# Shaping a minibinder for D-ribose pyranase

How does a helical binder grip a surface made largely of loops? This site on bacterial D-ribose pyranase mixes nonpolar proline rings with exposed backbone and charged side chains. A partner has to fit the rings while compensating for the water it strips from their polar neighbours.

Target sequence: MKKSPLLNIALSQLIASLGHGDSIVIGDAGLPVPPGVPLIDLALTRGVPGFMTTLQTILTEMQVEHHVLADELPLHSPQLAQQIDALGVADKRTLSHADFKRMTHSAKAVIRTGEFTPYANIILVAGVVF

Starting binder, 70 residues: SHQQRLRALARAYLAAYERLQEDEDDFEANYGRLVDDPAFLARVQQDYRRYDQAGREYFAFGGTSDHANQ

Co-folded model of the target and the binder:
């Protein structure tokens, strides 16, 4: 029996498939998913699942080298920005939201949440796992 | 022709993608008004379903990610 709180089979399979430097995106309900990038749509209803719950659950299984947030996030959604920072995810990088979206074109998947907080999106870049 | 159909599906897929970007722009510009607006929430969900459908049709007809950018 897995000891991880992550029960979603598609997410577990995605995370297990990641190589060093691969990226995934956890996005709010409105983040556009680039054409051809796989979508894992978790959105059930407004706010469910939340962004933070989804992020924290994925982090129990994924080794992260660095993460990327939008420059706009702390300006528009300061409480969420503080919650993310409190997790102490490895190296933090920031991009404009436009550049963030351009980077999502190379993601292995976009994981869509039910989150309706502005700029509630993160790119996680996979680290080395032995 | 097959090529004409494929290009029409690619254009529909990209147009639906652009619609999602417009919804995001509207939300970001009008957050305080739209965050609890049921009509906007319904619009976003409908546009996402249409985008998913357009992608499914495009790839089912033989589209590839390279063709989606034409």
């Amino acid at each position: 029996m897995k000891k991880s709180p992550l029960l979603n089979i598609a997410l577990s399979q995605l995370i297990a498939s990641l190589g060093h430097g691969d990226s995934i995106v956890i996005g709010d309900a409105g983040l556009p998913v680039p054409p051809g990038v796989p979508l894992i749509d978790l959105a059930l209803t407004r706010g469910v699942p939340g962004f933070m719950t989804t992020l924290q659950t994925i982090l129990t299984e994924m080794q992260v080298e660095h993460h990327v947030l939008a420059d706009e996030l702390p300006l528009h959604s300061p409480q969420l920005a503080q919650q993310i920072d409190a997790l102490g995810v490895a190296d933090k990088r920031t991009l404009s939201h436009a550049d963030f979206k351009r980077m999502t074109h190379s993601a292995k998947a976009v994981i869509r949440t039910g989150e309706f907080t502005p700029y509630a999106n993160i790119i996680l870049v996979a680290g080395v796992v032995f | 022709s097959h090529q004409q159909r494929l290009r029409a599906l690619a254009r529909a897929y990209l147009a639906a993608y652009e619609r999602l970007q417009e919804d995001e722009d509207d939300f970001e510009a009008n957050y305080g008004r739209l965050v609890d607006d049921p009509a906007f929430l319904a619009r976003v969900q409908q546009d996402y379903r249409r985008y998913d459908q357009a992608g499914r049709e495009y790839f089912a007809f033989g589209g590839t990610s390279d063709h989606a950018n034409q």

The effect of each change, like every structure here, is inferred from computation rather than measured. Each round alters the parent, meaning the best design so far. Residues belong to the binder unless marked as the target's.

## Round 1: E24F

E24, in helix 1, rests against target P32, hydrogen-bonds to target H97 and forms a salt bridge with target K101. Suppose it becomes phenylalanine. What happens to binding?

Prediction: It probably weakens, and E24 stays. The variant has no reliable pose, but a nonpolar ring cannot supply either polar interaction, which may explain the loss.

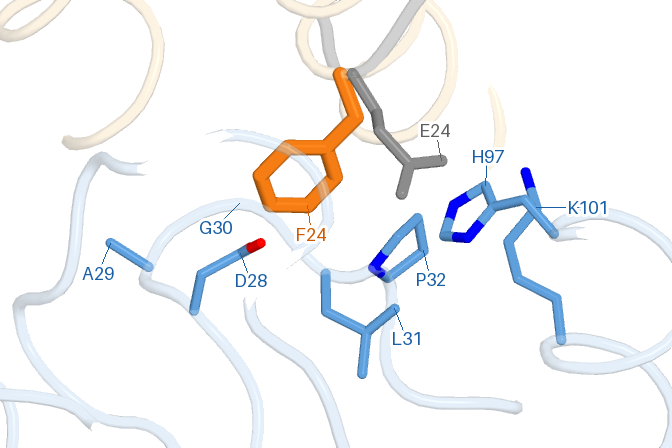
E24F laid onto the parent's pose near target P32, H97 and K101, with the old side chain gray, the new one orange and target residues blue. In every panel, a dashed line is a polar contact in that particular model; the text counts only contacts that most of the models share.

## Round 2: Y17W

Y17, in helix 1, lies along the target loop of P32, V33, P34 and P35. Is tryptophan here bad news for binding?

Prediction: Yes, binding is expected to suffer badly, so the parent stands. No dependable placement emerges. The larger double ring may not fit where tyrosine does.

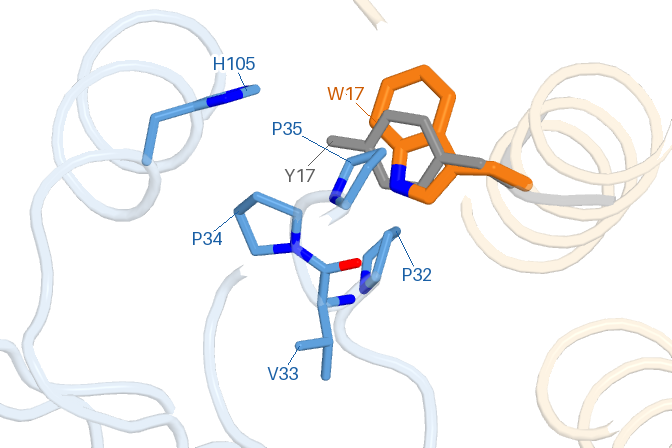
Y17W laid onto the parent's pose, beside target P32 to P35 and H105.

## Round 3: Y51L

Y51, in helix 2, touches target V33 and hydrogen-bonds to its backbone. Does leucine make a better or a worse binder?

Prediction: A worse one, as modelled, and Y51 is kept. The variant's pose is uncertain. Leucine is shorter and has no hydroxyl, so it presumably forfeits the backbone bond.

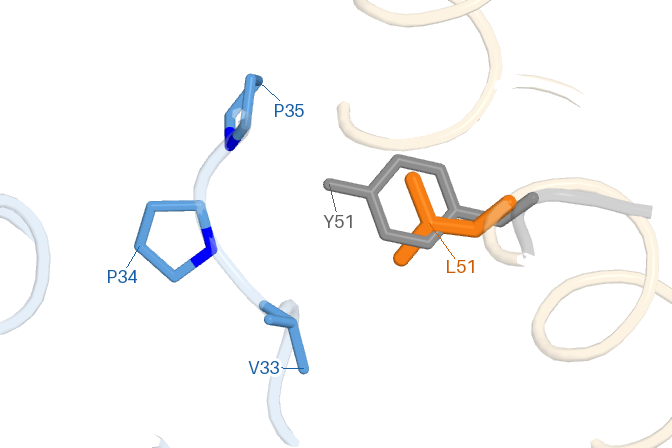
Y51L beside target V33, P34 and P35.

## Round 4: Y17T

The ring of Y17 spans target P32 to P35. Is a variant with threonine here worth pursuing?

Prediction: No, its computed binding is far worse, and it is set aside. It settles into no clear pose. A small, beta-branched residue probably cannot cover the prolines, and it also suits a helix less well.

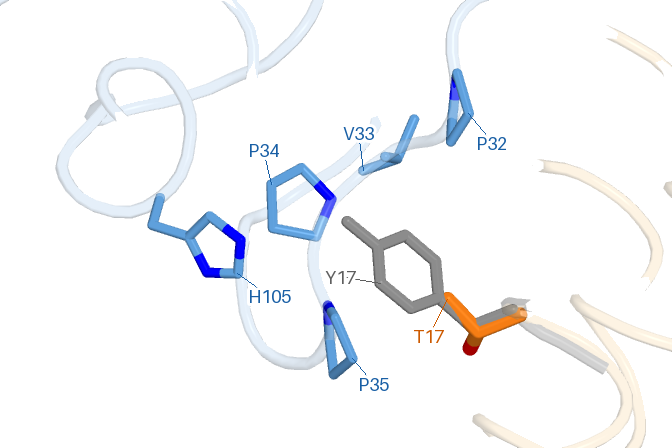
Y17T laid onto the parent's pose, with target P32 to P35 and H105.

## Round 5: Y48R

Y48, in helix 2, hydrogen-bonds to the backbone of target L31 and sits against target V33, L39 and R112. Does arginine compromise recognition of the target?

Prediction: No, predicted recognition improves greatly, and this variant becomes the parent. R48 bonds to the backbone of target A29 and lies against target R112 despite their shared positive charge. Y17 gains contact and a hydrogen bond with target H105, while Y51 loses its packing against target V33. Arginine's long, flexible hydrogen-bond donor may let the binder seat better, outweighing any repulsion.

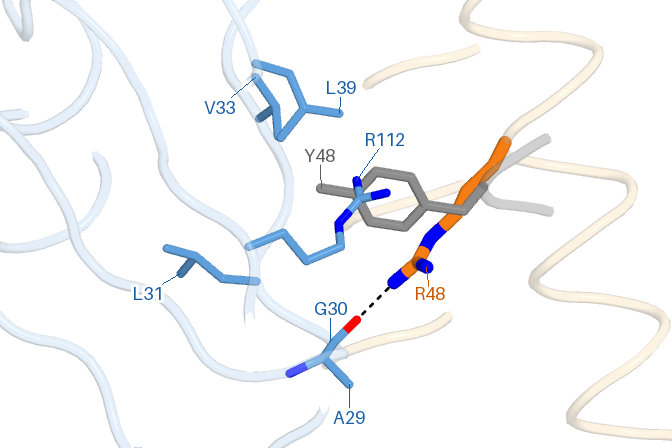
Y48R among target A29, L31, V33, L39 and R112.

## Round 6: E24Q

E24 still meets target P32, H97 and K101, and glutamine offers nearly the same shape without the charge. Is binding up, down or flat?

Prediction: Sharply down in the model, so E24 remains. There is no trustworthy pose to inspect, but so conservative a swap points to the negative charge, and its pairing with target K101, as important.

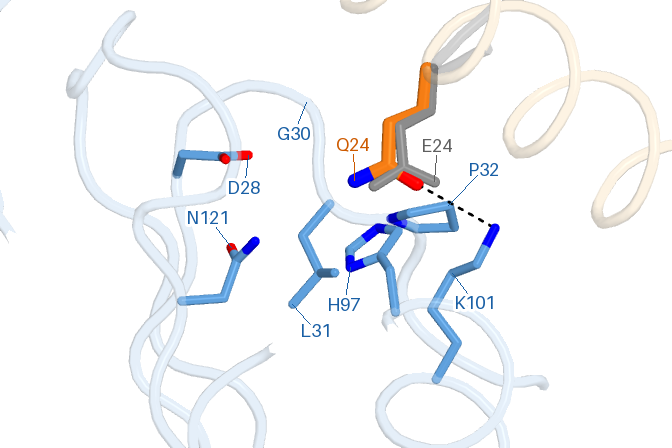
E24Q near target D28, P32, H97 and K101.

## Round 7: Y17I and Q21D

Y17 covers target P32 to P35 and bonds to target H105. One helical turn along, Q21 touches target P32 and hydrogen-bonds to target K101. Suppose they become isoleucine and aspartate. How does binding respond?

Prediction: It probably weakens a great deal, and neither change is kept. No firm pose results, and the two effects cannot be separated, though losing Y17 is a plausible cause given the earlier rounds.

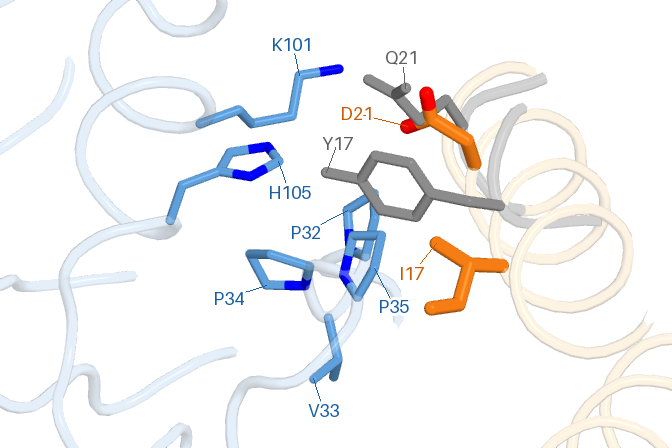
Y17I and Q21D with target P32 to P35, K101 and H105.

## Round 8: S65L

S65, in the loop after helix 2, only grazes target G36. Does leucine spell trouble for binding?

Prediction: Yes, modelled binding suffers, and serine stays. L65 does settle against target G36, so the contacts leave the decline unexplained.

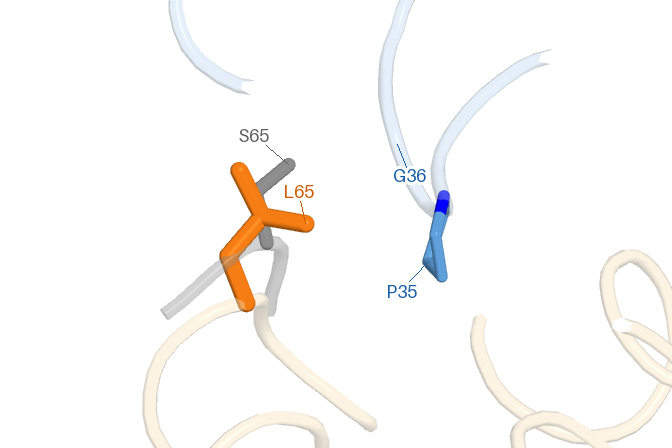
S65L beside target P35 and G36.

## Round 9: Q21E

Q21 leans on target P32 and offers target K101 a hydrogen bond. Would you judge the glutamate version a better or a worse binder?

Prediction: A better binder, as computed, and the new parent. E21 keeps the proline contact and forms a salt bridge with target K101. L20 picks up contact with target P32, while F27 leaves target F116. Adding a complementary charge at the same reach is the likely benefit.

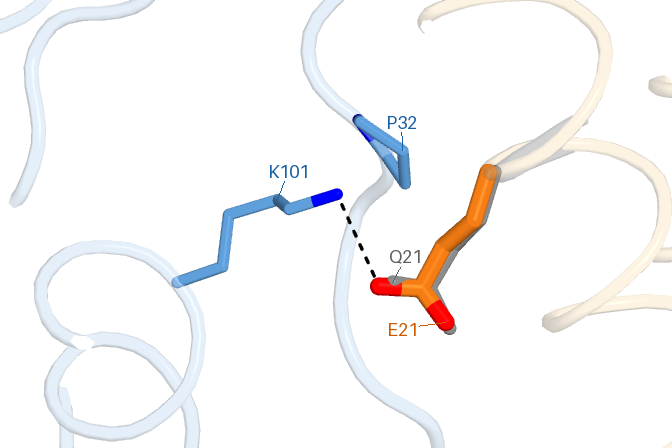
Q21E with target P32 and K101.

## Round 10: Y31R

Y31, late in helix 1, rests on target P118. Is the arginine variant worth taking further?

Prediction: No, it is expected to bind far worse, and Y31 is retained. R31 still reaches target P118, but other contacts disappear: L20 with target P32, L41 with target F116, and a hydrogen bond from E28 to target H97. An aromatic ring on this proline may steady the wider interface in a way that arginine cannot.

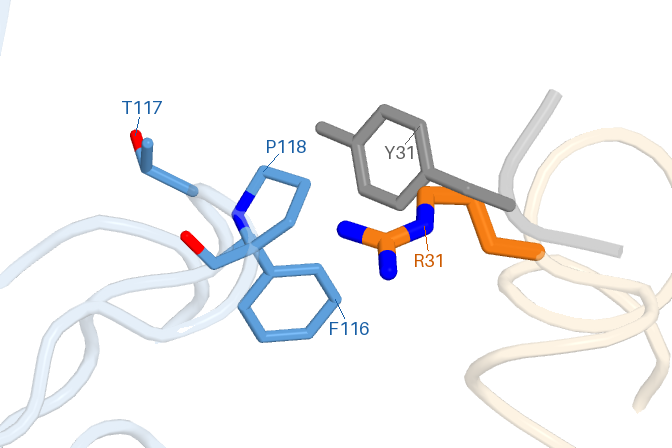
Y31R beside target F116, T117 and P118.

## Round 11: Y17P

Y17 links helix 1 to target P32 through P35 and to target H105. Does proline here impair recognition?

Prediction: Yes, modelled recognition is severely compromised, and the parent is unchanged. No convincing pose is found. Proline removes the aromatic ring and hydroxyl and, lacking a backbone NH, may also distort the helix.

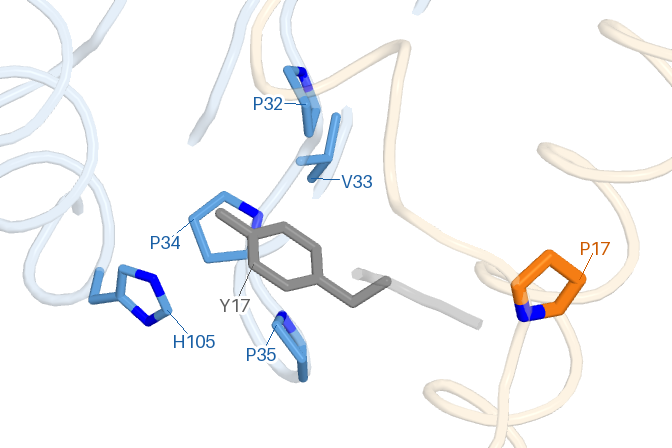
Y17P laid onto the parent's pose, near target P32 to P35 and H105.

## Round 12: E21D and L41I

E21 touches target P32 and pairs with target K101, while L41, in helix 2, contacts target F116. With aspartate and isoleucine in their places, is binding up, down or flat?

Prediction: Down, as computed, and both changes are dropped. D21 keeps both partners, but I41 has no consistent contact. D25 gains a salt bridge to target K101. E28 loses its bond to target H97, meets target P118 and nears the like-charged target D28. L20 no longer presses on target P32, nor R48 on target R112. Either the shorter acid or the altered branching could be shifting the fit.

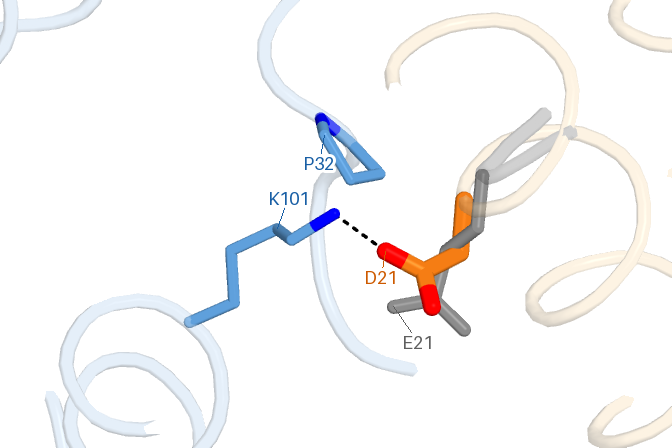
E21D beside target P32 and K101.

## Round 13: E28N and H67V

E28, in helix 1, hydrogen-bonds to target H97 and touches target Y119. H67, in the tail, has no lasting contact. Suppose they become asparagine and valine. What happens to binding?

Prediction: It likely improves, and both changes enter the parent. N28 keeps only the contact with target Y119, and V67 meets target P35. D25 gains a salt bridge to target K101, though E24 now lies near the like-charged target D28, L41 leaves target F116 and F59 eases off target G36. A nonpolar tail contact may help, as may removing a negative charge, but neither change is tested alone.

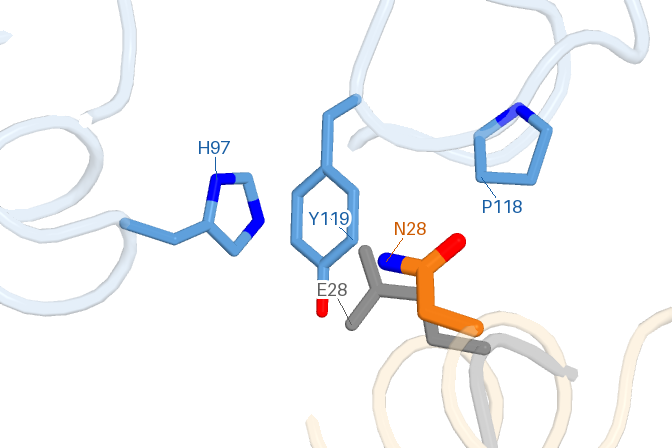
E28N with target H97, P118 and Y119.

## Round 14: F59N

F59, in helix 2, now just brushes target G36. Is asparagine bad news for binding?

Prediction: No, the news is neutral: expected binding is about the same, and the parent stays. N59 makes no regular contact, and Y13 loses its bond to the backbone of target G36. Both interactions appear to contribute little.

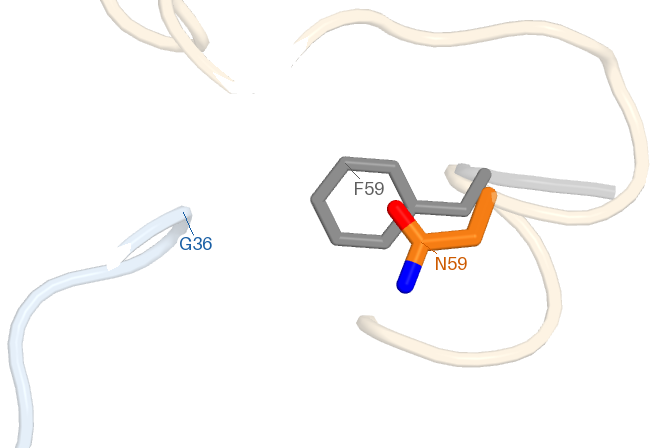
F59N near target G36.

## Round 15: V35F

V35, at the end of helix 1, touches target F116 and bonds through its backbone to target R46. Does phenylalanine give a better or a worse binder?

Prediction: A worse binder in the model, so valine stays. F35 lies against target R46 and F116. E24 and F27 reach target G30, F27 regains target F116, and E24 moves clear of target D28. However, the salt bridges from D25 to target K101 and from D36 to target R46 are lost. The bulky ring may buy packing at the cost of more valuable charge pairs.

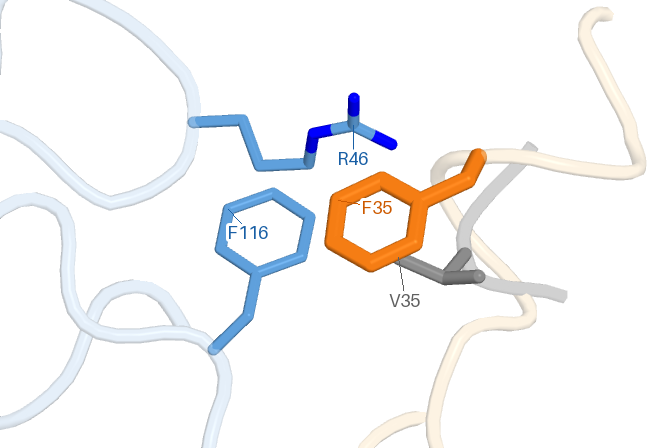
V35F near target R46 and F116, with the parent laid onto the variant's pose.

## Round 16: Y13F

Y13, in helix 1, sits against target P35 and hydrogen-bonds to the backbone of target G36. Is phenylalanine, which lacks the hydroxyl, worth pursuing?

Prediction: Not for binding, which is modelled as about the same, so Y13 remains. F13 keeps the contact with target P35, although Y51 loses its packing there. The hydrogen bond looks dispensable, as round 14 also suggests.

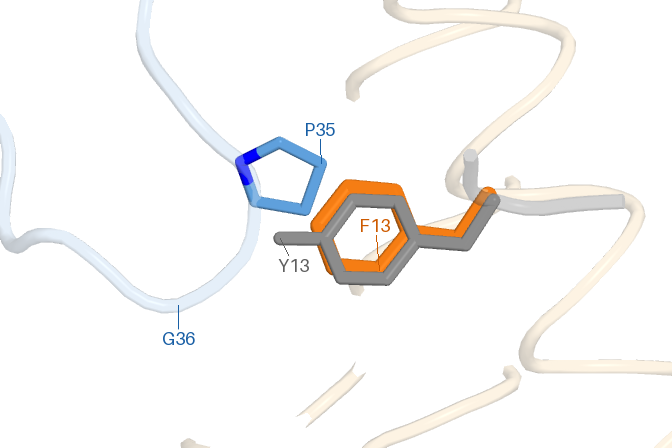
Y13F beside target P35 and G36.

## Round 17: Y13N

Y13 presents its ring to target P35 and its hydroxyl to target G36. Does a small, polar asparagine compromise recognition?

Prediction: Yes, computed recognition declines, and the parent holds. N13 scarcely reaches target P35, and L14 and V67 lose that proline too. New contacts from F27 and L41 to target F116, and from F59 to target G36, apparently do not compensate. Read alongside Y13F, this suggests that the ring is the useful part.

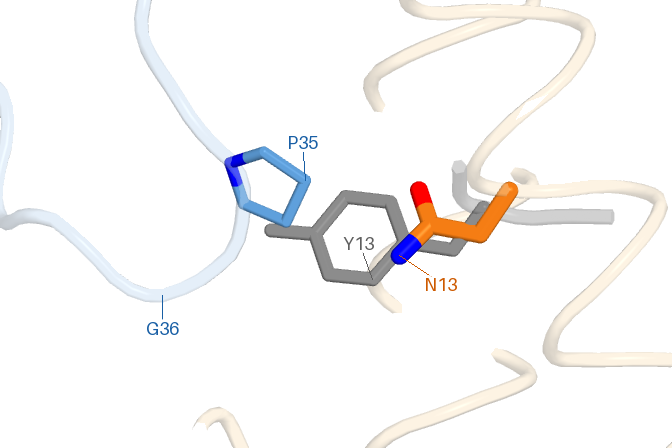
Y13N with target P35 and G36.

## Round 18: E24D and D36T

E24 engages target P32, H97 and K101, close to target D28. D36, in the loop between the helices, forms a salt bridge with target R46. Up, down or flat: where does binding go with aspartate at 24 and threonine at 36?

Prediction: Down, as modelled, and neither change is carried forward. D24 keeps its hydrogen bond and salt bridge but no longer packs against target H97, and T36 hardly meets target R46. E21 loses its bridge to target K101, while N28 gains a bond to the backbone of target Y119. The lost charge pairs probably matter, though the blame cannot be divided between the changes.

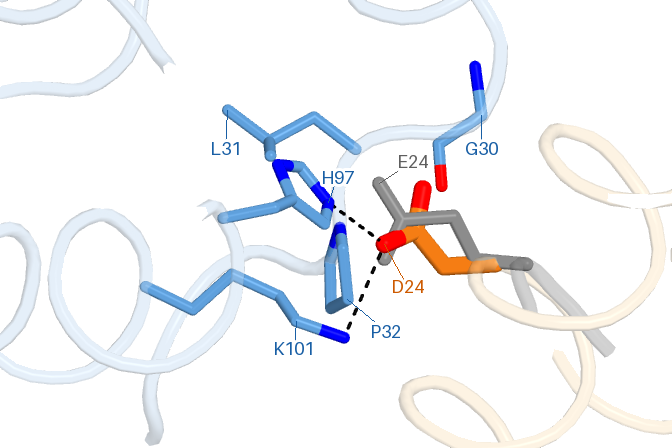
E24D near target P32, H97 and K101.

## Which design comes out ahead?

The design from round 13 is the best overall. It carries Q21E, E28N, Y48R and H67V, has a confidently modelled interface and is predicted to bind far better than the start.

Final binder: SHQQRLRALARAYLAAYERLEEDEDDFNANYGRLVDDPAFLARVQQDRRRYDQAGREYFAFGGTSDVANQ

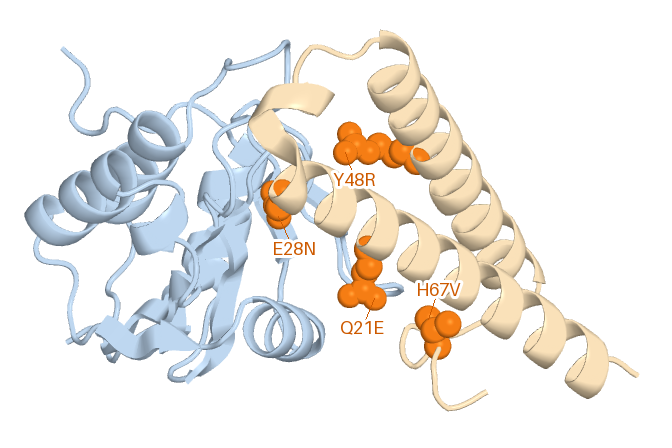
The whole final complex, with the target pale blue, the binder pale orange and side chains that differ from the start as orange spheres.

## What does this target want from a binder?

The predictions favor aromatic rings against the target's prolines. Tyrosine suits position 17, where it covers target P32 to P35 and bonds to target H105, and every variant that replaces it fares far worse. Position 13 accepts tyrosine or phenylalanine against target P35. Tyrosine is also preferred to arginine at 31, on target P118, and to leucine at 51, where it bonds to the target's backbone.

They also favor acids facing the target's positive charges: glutamates at 21 and 24 around target K101, with likely support from D25 there and from D36 at target R46. At 48 they strongly prefer arginine to tyrosine, with a bond to the backbone of target A29, even though target R112 is close by. N28 and V67 are favored as a pair, while position 59 seems to matter little.

The predictions argue against neutralizing E24, shrinking Y13 to asparagine, or adding bulk at 35 or 65 for the sake of extra contact. They also lean against shortening either glutamate to aspartate, although those swaps appear only alongside other changes.